The target is YtfE, a bacterial iron-sulfur cluster repair protein.

Target sequence: MKATEALKHEHEAVKLMMRIMEAISARIRSGIKVQRQDLDNMTDFLRVFVDQCHHAKEEDILFPVLEDAGIPKTGGPIGVMLAEHELGREYTRNISRNLINFEAADNSRAIELAKNMKAYIELLDEHILKENDVLFQMADKVLTEEVQEKLYDRFEELEEEVIGLGKHEELHKMLEKMSAVYLT

The site comprises a glycine-rich loop (Gly70 to Gly76) and two helical stretches (Pro77 to Glu84 and Glu126 to Val142), where nonpolar side chains lie among charged ones.

The starting minibinder, 72 residues long, is the first lead: MIKKIRELVEKLRKKYGLPDEATGYLWMLFFAGIQNGDFKVERFGLSKFSEEEIEKLKKALEEVLEAYYEEQ

In silico complex, binder last:
């Protein structure tokens, strides 16, 4: 499998969580109680799947190879992606901070949490667009199929080290359950 | 070709008074444009930039694409 195709497949899971987060954010702004487990599943997904796994595959494995192939980092596409990854980490930290002792009845904290969630969603939606439509298209032009397969193998190794075997299945089941609650 | 385009992108960023981070975005817009002749700047996810900055990016993109195609 191409490494870029594997990352595009993971983007579908991220996009689904973004839609779930939009619905959660709307309920929070309206003062509607959201189950604490759903908020914990949300932040776990952002920290583990998005940052520790998905962005690590990009930052530690894909982007160095793209830079060696001539795609610019500083003042170029890779630098844009890295800066957006860091901003996403900042929003994830803010969301986690907002959830410490969070109570839906606290209107000012609900507004702050929803604001950080909206900022994160917008950042990630635009980020995925740039990766799918521009950076990964550039990657497919400069990388051979053999290199793509080797990168994919390294992705599989990283995933096993970071989150372990079977975690993808657990995350998909979690997303399906949350989708049924929030997106019907 | 990449070195020449890099120099032109930075020159055009300065010409239009765009912030430093716009250089990388102009690069990505350029690559999108040469990959897809029907490319629309408004589909690119530029919400961090003001409407004025987006119009400047469009003008800079036209110039870098023109330069690229003249070299072909």
């Amino acid at each position: 499998m191409k490494a870029t195709e594997a990352l595009k497949h993971e983007h579908e899971a991220v996009k689904l969580m973004m839609r779930i987060m939009e619905a959660i954010s709307a309920r929070i702004r309206s003062g509607i109680k959201v189950q604490r487990q759903d908020l914990d599943n949300m932040t776990d997904f952002l920290r583990v799947f998005v940052d520790q796994c998905h962005h690590a595959k990009e930052e530690d494995i894909l982007f160095p190879v793209l830079e060696d192939a001539g795609i610019p980092k500083t003042g170029g596409p890779i630098g844009v992606m890295l800066a957006e990854h860091e901003l996403g980490r900042e929003y994830t930290r803010n969301i986690s901070r907002n959830l410490i002792n969070f109570e839906a009845a606290d209107n000012s904290r609900a507004i702050e949490l929803a604001k950080n969630m909206k900022a994160y969603i917008e950042l990630l939606d635009e980020h995925i667009l740039k990766e799918n439509d521009v950076l990964f298209q550039m990657a497919d032009k400069v990388l051979t199929e053999e290199v793509q397969e080797k990168l994919y193998d390294r992705f599989e190794e990283l995933e096993e080290e970071v989150i372990g075997l079977g975690k993808h299945e657990e995350l998909h089941k979690m997303l399906e359950k949350m989708s049924a609650v929030y997106l019907t | 070709m990449i070195k020449k385009i890099r120099e032109l992108v930075e020159k055009l960023r300065k010409k239009y008074g765009l912030p430093d981070e716009a250089t990388g975005y102009l690069w990505m817009l350029f690559f999108a444009g040469i990959q897809n002749g029907d490319f629309k700047v408004e589909r690119f996810g530029l919400s961090k930039f003001s409407e004025e900055e987006i119009e400047k990016l469009k003008k800079a993109l036209e110039e870098v694409l023109e330069a690229y195609y003249e070299e072909q």

Structures and outcomes alike are computed rather than measured, with each effect coming from a comparison of predicted interfaces. Every mutation is in the binder, and each mutant is made from and compared with the current lead.

Problem. Binder Glu21, in helix 2, has no steady target contact. Does glutamate 21 to glutamine undermine what the current lead does well?

Solution. No, it keeps pace in the prediction. Gln21 also finds no steady partner, so the charge probably matters little here. The lead stands.

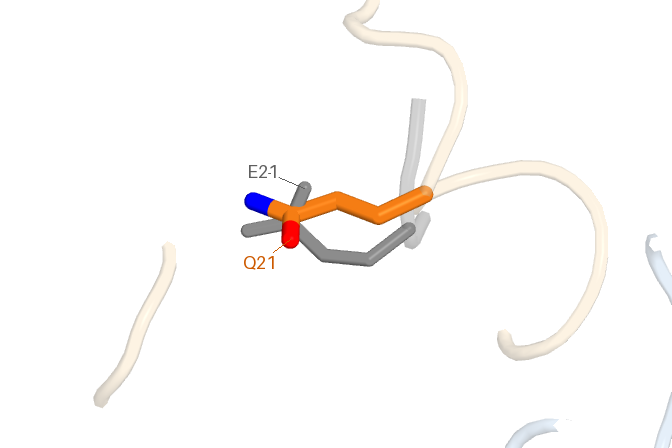
Glutamate 21 to glutamine, with the old side chain gray and the new one orange; target residues, blue elsewhere, are too distant to draw. These views use one predicted model apiece and draw its polar contacts as dashes; a bond that most other predictions lack is treated as absent in the text.

Problem. Binder Phe44, in a loop, rests against target Lys130 and Val134. Does phenylalanine 44 to tyrosine compromise binding?

Solution. Yes, predicted binding is compromised. Tyr44 keeps both partners and adds target Leu129, but binder Gly45 loses its backbone hydrogen bond to target Lys130. Accommodating the hydroxyl may shift the loop.

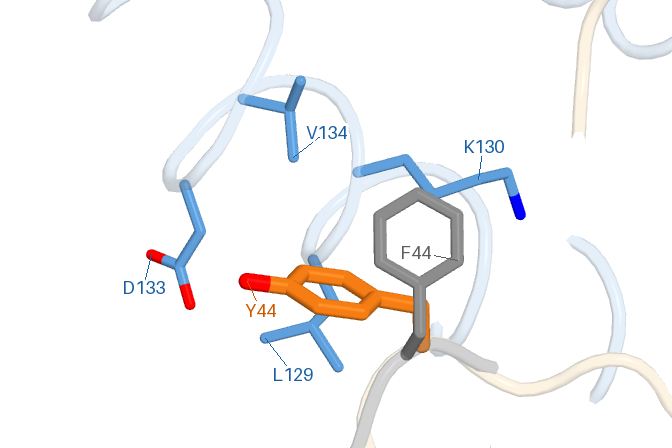
Phenylalanine 44 to tyrosine, with target Leu129, Lys130, Asp133 and Val134.

Problem. In binder helix 2, Met28 nestles among target Pro77, Val80, Met81, Lys130 and Val134, while binder Phe31 meets target Met138. What happens with methionine 28 to arginine plus phenylalanine 31 to arginine?

Solution. Predicted binding decreases sharply, and the binder cannot be placed reliably. Burying positive charges in a mostly nonpolar patch is probably costly, though neither mutation is isolated.

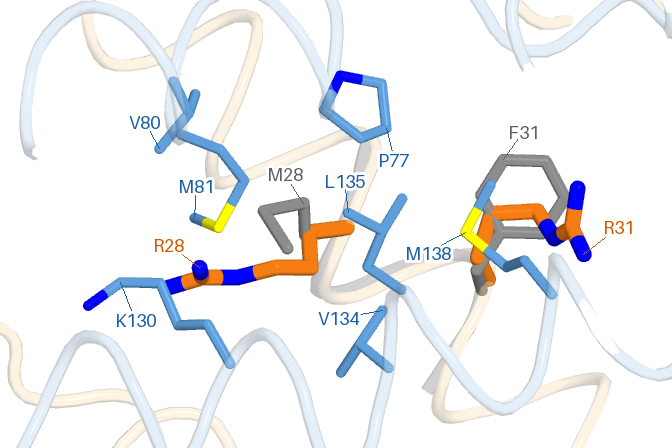
Methionine 28 to arginine and phenylalanine 31 to arginine, laid onto the earlier pose, with target Pro77, Val80, Val134 and Met138.

Problem. Binder loop residue Leu46 just grazes target Glu126. Does the leucine 46 to tyrosine mutant lose affinity?

Solution. Yes, much of the predicted affinity is lost. Tyr46 still only grazes that glutamate. Binder Gly45 loses its hydrogen bond, but neighbouring residues gain others, so the contacts do not explain so large a drop.

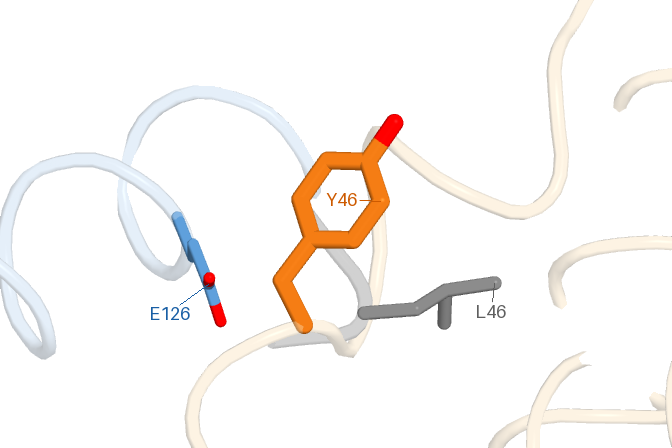
Leucine 46 to tyrosine, with target Glu126.

Problem. Binder Phe44 lies against target Lys130 and Val134, and the backbone of binder Gly45 hydrogen-bonds to that lysine. What is the net effect of phenylalanine 44 to aspartate plus glycine 45 to aspartate?

Solution. A large net loss in predicted binding, with no trustworthy docked arrangement. Losing the ring and bringing acids near target Glu126 could each contribute.

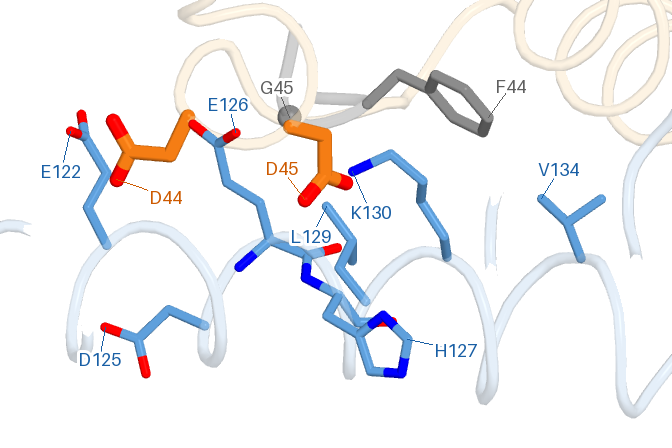
Phenylalanine 44 to aspartate and glycine 45 to aspartate, laid onto the earlier pose, with target Asp125, Glu126, Lys130 and Val134.

Problem. Binder Gly45 reaches target Lys130 through its backbone. Does glycine 45 to glutamate alone undermine the current lead?

Solution. Yes, severely in the prediction, and no convincing complex emerges even with binder Phe44 retained. A long acidic side chain may crowd the site or be repelled by target Glu122 and Glu126.

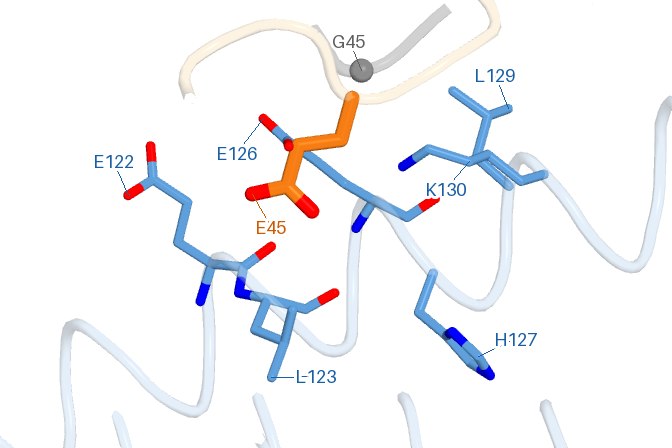
Glycine 45 to glutamate, laid onto the earlier pose, with target Glu122, Glu126 and Lys130.

Problem. In binder helix 2, Glu21 lacks a steady partner and Thr23 touches target Gly75. Does glutamate 21 to glutamine plus threonine 23 to leucine compromise binding?

Solution. It doesn't; it strengthens predicted binding, and this mutant becomes the current lead. Leu23 still meets target Gly75, and Gln21 brushes target Val80. Binder Arg6 and Asp20 gain contacts with the glycine-rich loop and binder Arg43 forms a salt bridge with target Asp133, while binder Gly45 and Ser47 lose hydrogen bonds. Since glutamine alone is neutral, leucine is the likelier contributor.

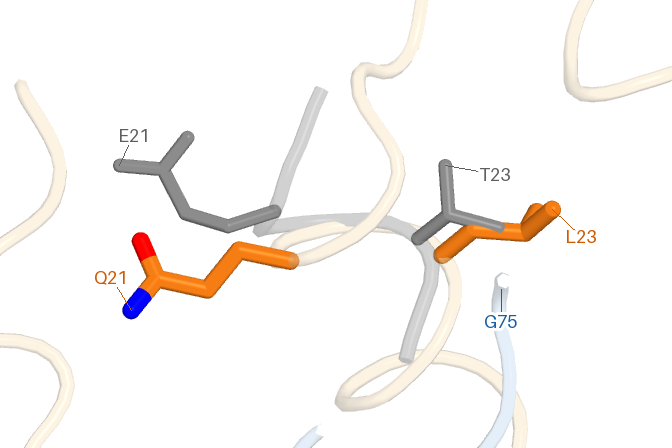
Glutamate 21 to glutamine and threonine 23 to leucine, with target Gly75.

Problem. Binder Phe44 still leans on target Lys130 and Val134. What happens with phenylalanine 44 to proline?

Solution. Modelled binding decreases greatly. Pro44 loses both partners and only skims target Glu126. Proline probably cannot replace the aromatic surface, and its constrained backbone may distort the loop.

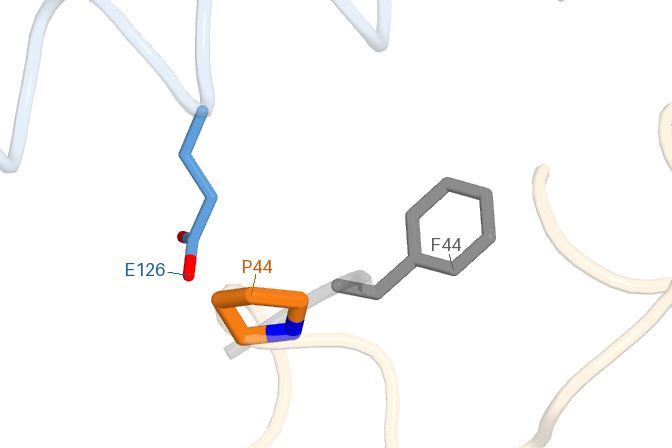
Phenylalanine 44 to proline, with the old binder laid onto the new pose beside target Glu126.

Problem. Binder Tyr25, in helix 2, covers target Val80 and Lys130 and hydrogen-bonds to the lysine. Does the tyrosine 25 to alanine mutant lose affinity?

Solution. Yes, predicted affinity falls. Ala25 scarcely reaches target Val80, and a methyl group apparently replaces neither the ring's packing nor the hydrogen bond.

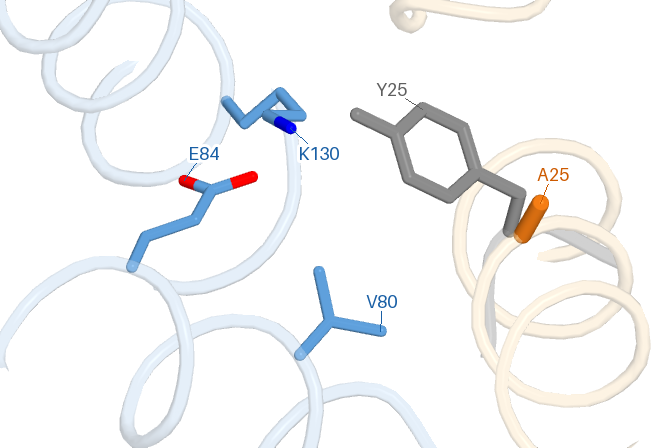
Tyrosine 25 to alanine, with target Val80, Glu84 and Lys130.

Problem. Binder Gly45 now only brushes target Glu126. What is the net effect of glycine 45 to serine?

Solution. A net gain in predicted binding, and serine is carried forward. Ser45 makes a backbone hydrogen bond with target Glu126, which binder Phe44 now also touches, although binder Arg43 loses its salt bridge. Glycine is thus dispensable, and a small neutral side chain seems to fit where glutamate does not.

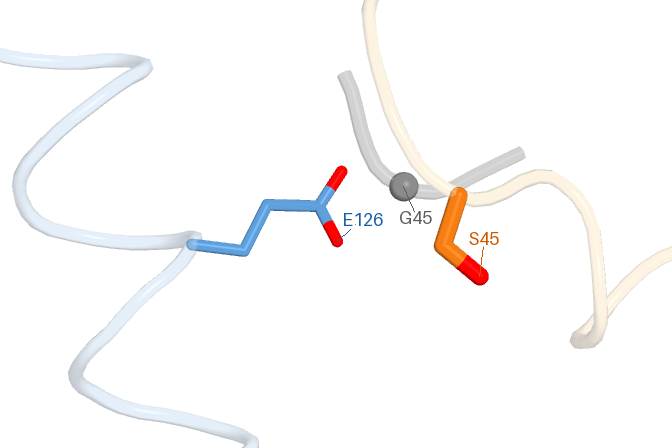
Glycine 45 to serine, with target Glu126.

Problem. Binder Met28 sits among target Pro77, Val80, Met81, Lys130 and Val134. Does methionine 28 to leucine compromise binding?

Solution. It doesn't; computed binding strengthens, and leucine joins the current lead. Leu28 keeps all those partners except Met81. Binder Gln35 gains hydrogen bonds to the backbone of target Val134 and Met138, while binder Ile2 trades target Met138 and Val142 for Gly70. The shorter, branched side chain may let helix 2 settle more snugly.

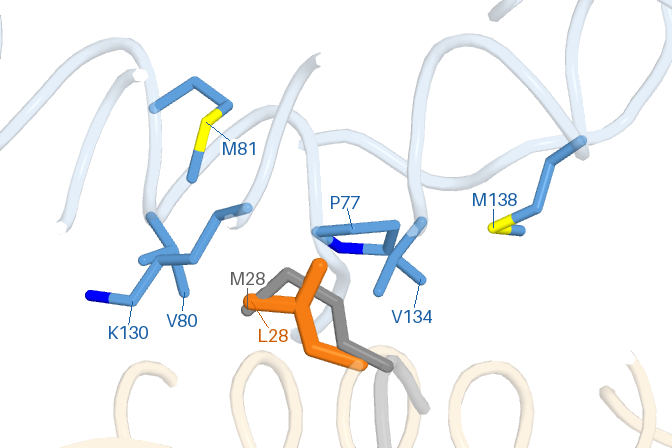
Methionine 28 to leucine, with target Pro77, Val80, Met81, Lys130 and Val134.

Problem. Binder Leu23 lies against target Gly75. Does leucine 23 to threonine undermine the current lead?

Solution. Yes, it undermines predicted binding. Thr23 retains the contact, but binder Gln35 and Asn36 lose hydrogen bonds to the target backbone. This reversal isolates leucine's benefit, which may come from its larger nonpolar surface seating the helix.

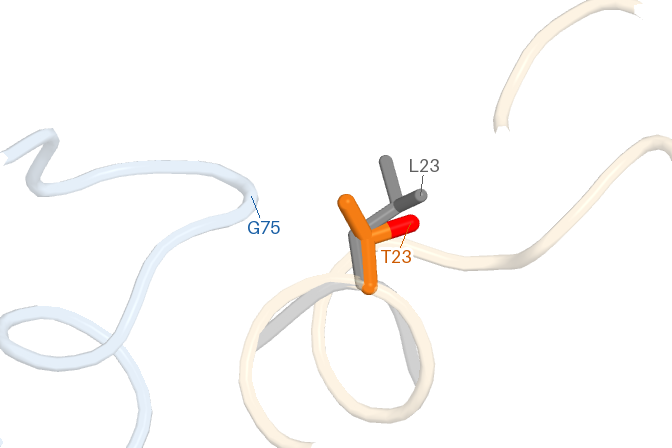
Leucine 23 to threonine, with target Gly75.

Problem. Binder loop residue Phe39 makes no lasting target contact. What happens with phenylalanine 39 to tyrosine?

Solution. Predicted binding stays about the same, and the lead is unchanged. Tyr39 also lacks a steady partner, so its hydroxyl probably has little to do.

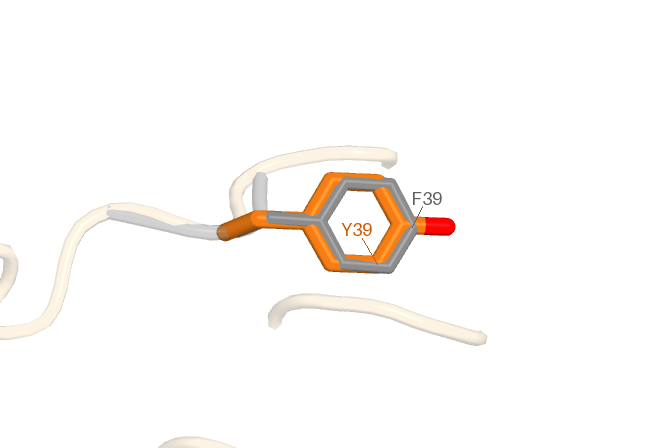
Phenylalanine 39 to tyrosine, with no target residue near enough to draw.

Problem. Binder Leu23 touches target Gly75, while binder Phe39 stays off the interface. Does combining leucine 23 to threonine with phenylalanine 39 to tyrosine cost affinity?

Solution. Yes, expected affinity falls. Thr23 keeps its contact and Tyr39 gains none, but binder Gln35 again loses its hydrogen bonds and binder Leu28 leaves target Lys130. The single mutants point to threonine as the cause.

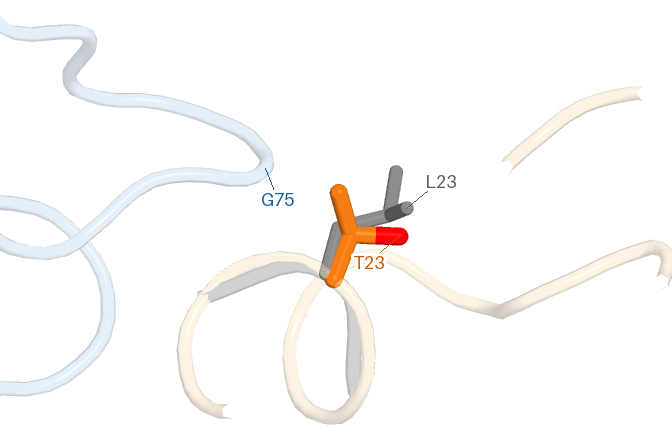
Leucine 23 to threonine in the double mutant, with target Gly75.

Problem. Binder Lys56, in helix 3, has no steady partner on the target. What is the net effect of lysine 56 to asparagine?

Solution. A net loss in modelled binding. Asn56 has no partner either, yet binder Asp20, Gln21 and Trp27 lose some packing. Local contacts offer no explanation, though asparagine's low helix propensity might.

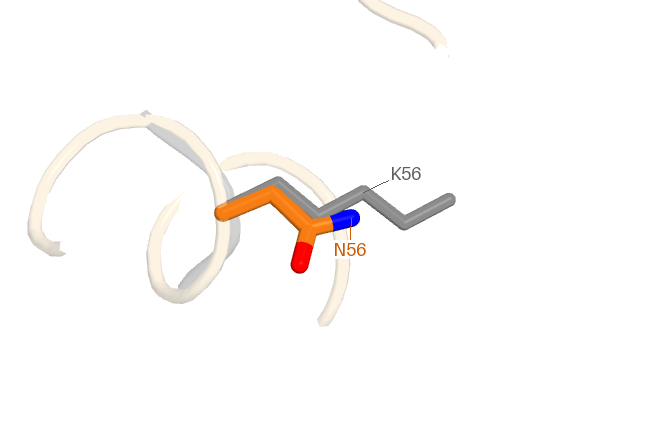
Lysine 56 to asparagine, with no target residue near enough to draw.

Problem. Binder Gln35, in helix 2, hydrogen-bonds to the backbone of target Val134 and Met138 and touches target Gln137. Does glutamine 35 to glutamate undermine the current lead?

Solution. Yes, it undermines predicted binding. Glu35 exchanges those contacts for a salt bridge with target Lys141, and binder Lys48 approaches the like charge of target Lys130. A carboxylate cannot donate hydrogen bonds to backbone carbonyls, and the salt bridge apparently does not compensate.

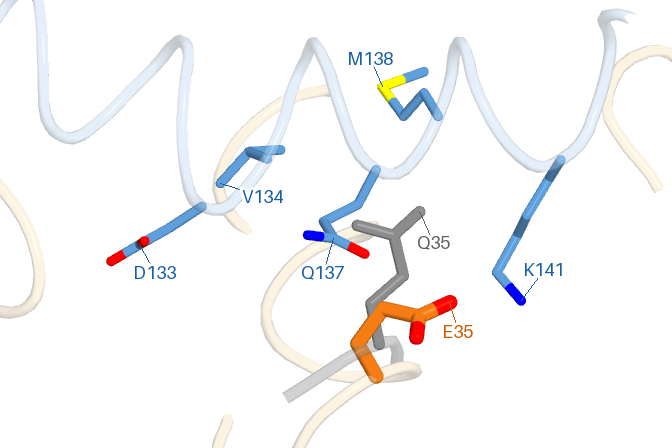
Glutamine 35 to glutamate, with target Val134, Gln137, Met138 and Lys141.

The best design carries glutamate 21 to glutamine, threonine 23 to leucine, methionine 28 to leucine and glycine 45 to serine. It is predicted to bind far better than the start, through a confidently modelled interface.

Final sequence: MIKKIRELVEKLRKKYGLPDQALGYLWLLFFAGIQNGDFKVERFSLSKFSEEEIEKLKKALEEVLEAYYEEQ

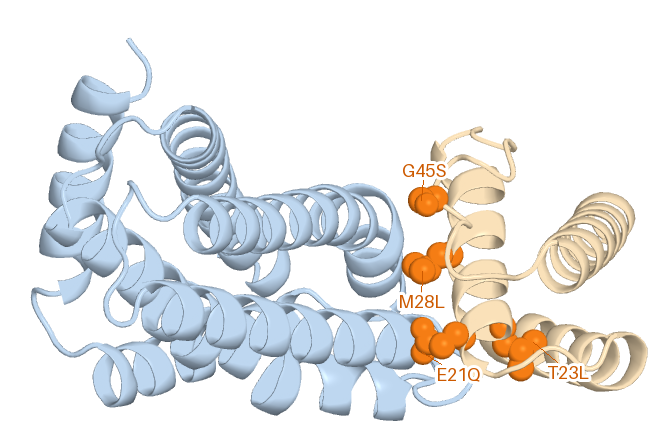
The final complex, with the target pale blue, the binder pale orange and the side chains that differ from the start as orange spheres.

The predictions favor a binder helix that presents a nonpolar face to this target: Leu23 against target Gly75, Leu28 among target Pro77, Val80, Lys130 and Val134, and the ring of binder Tyr25 alongside. Binder Trp27 and Phe31 extend that face, though neither is tested alone. At its edge, binder position 35 does better with an amide that can hydrogen-bond to the target backbone. In the binder loop, the predictions favor phenylalanine at 44, a small neutral serine at 45 and leucine at 46.

They disfavor paired arginines at binder positions 28 and 31, acids at 35 or 45, loss of the ring at 25 or 44, and tyrosine at 44 or 46. Even away from the interface, they favor keeping lysine over asparagine at 56.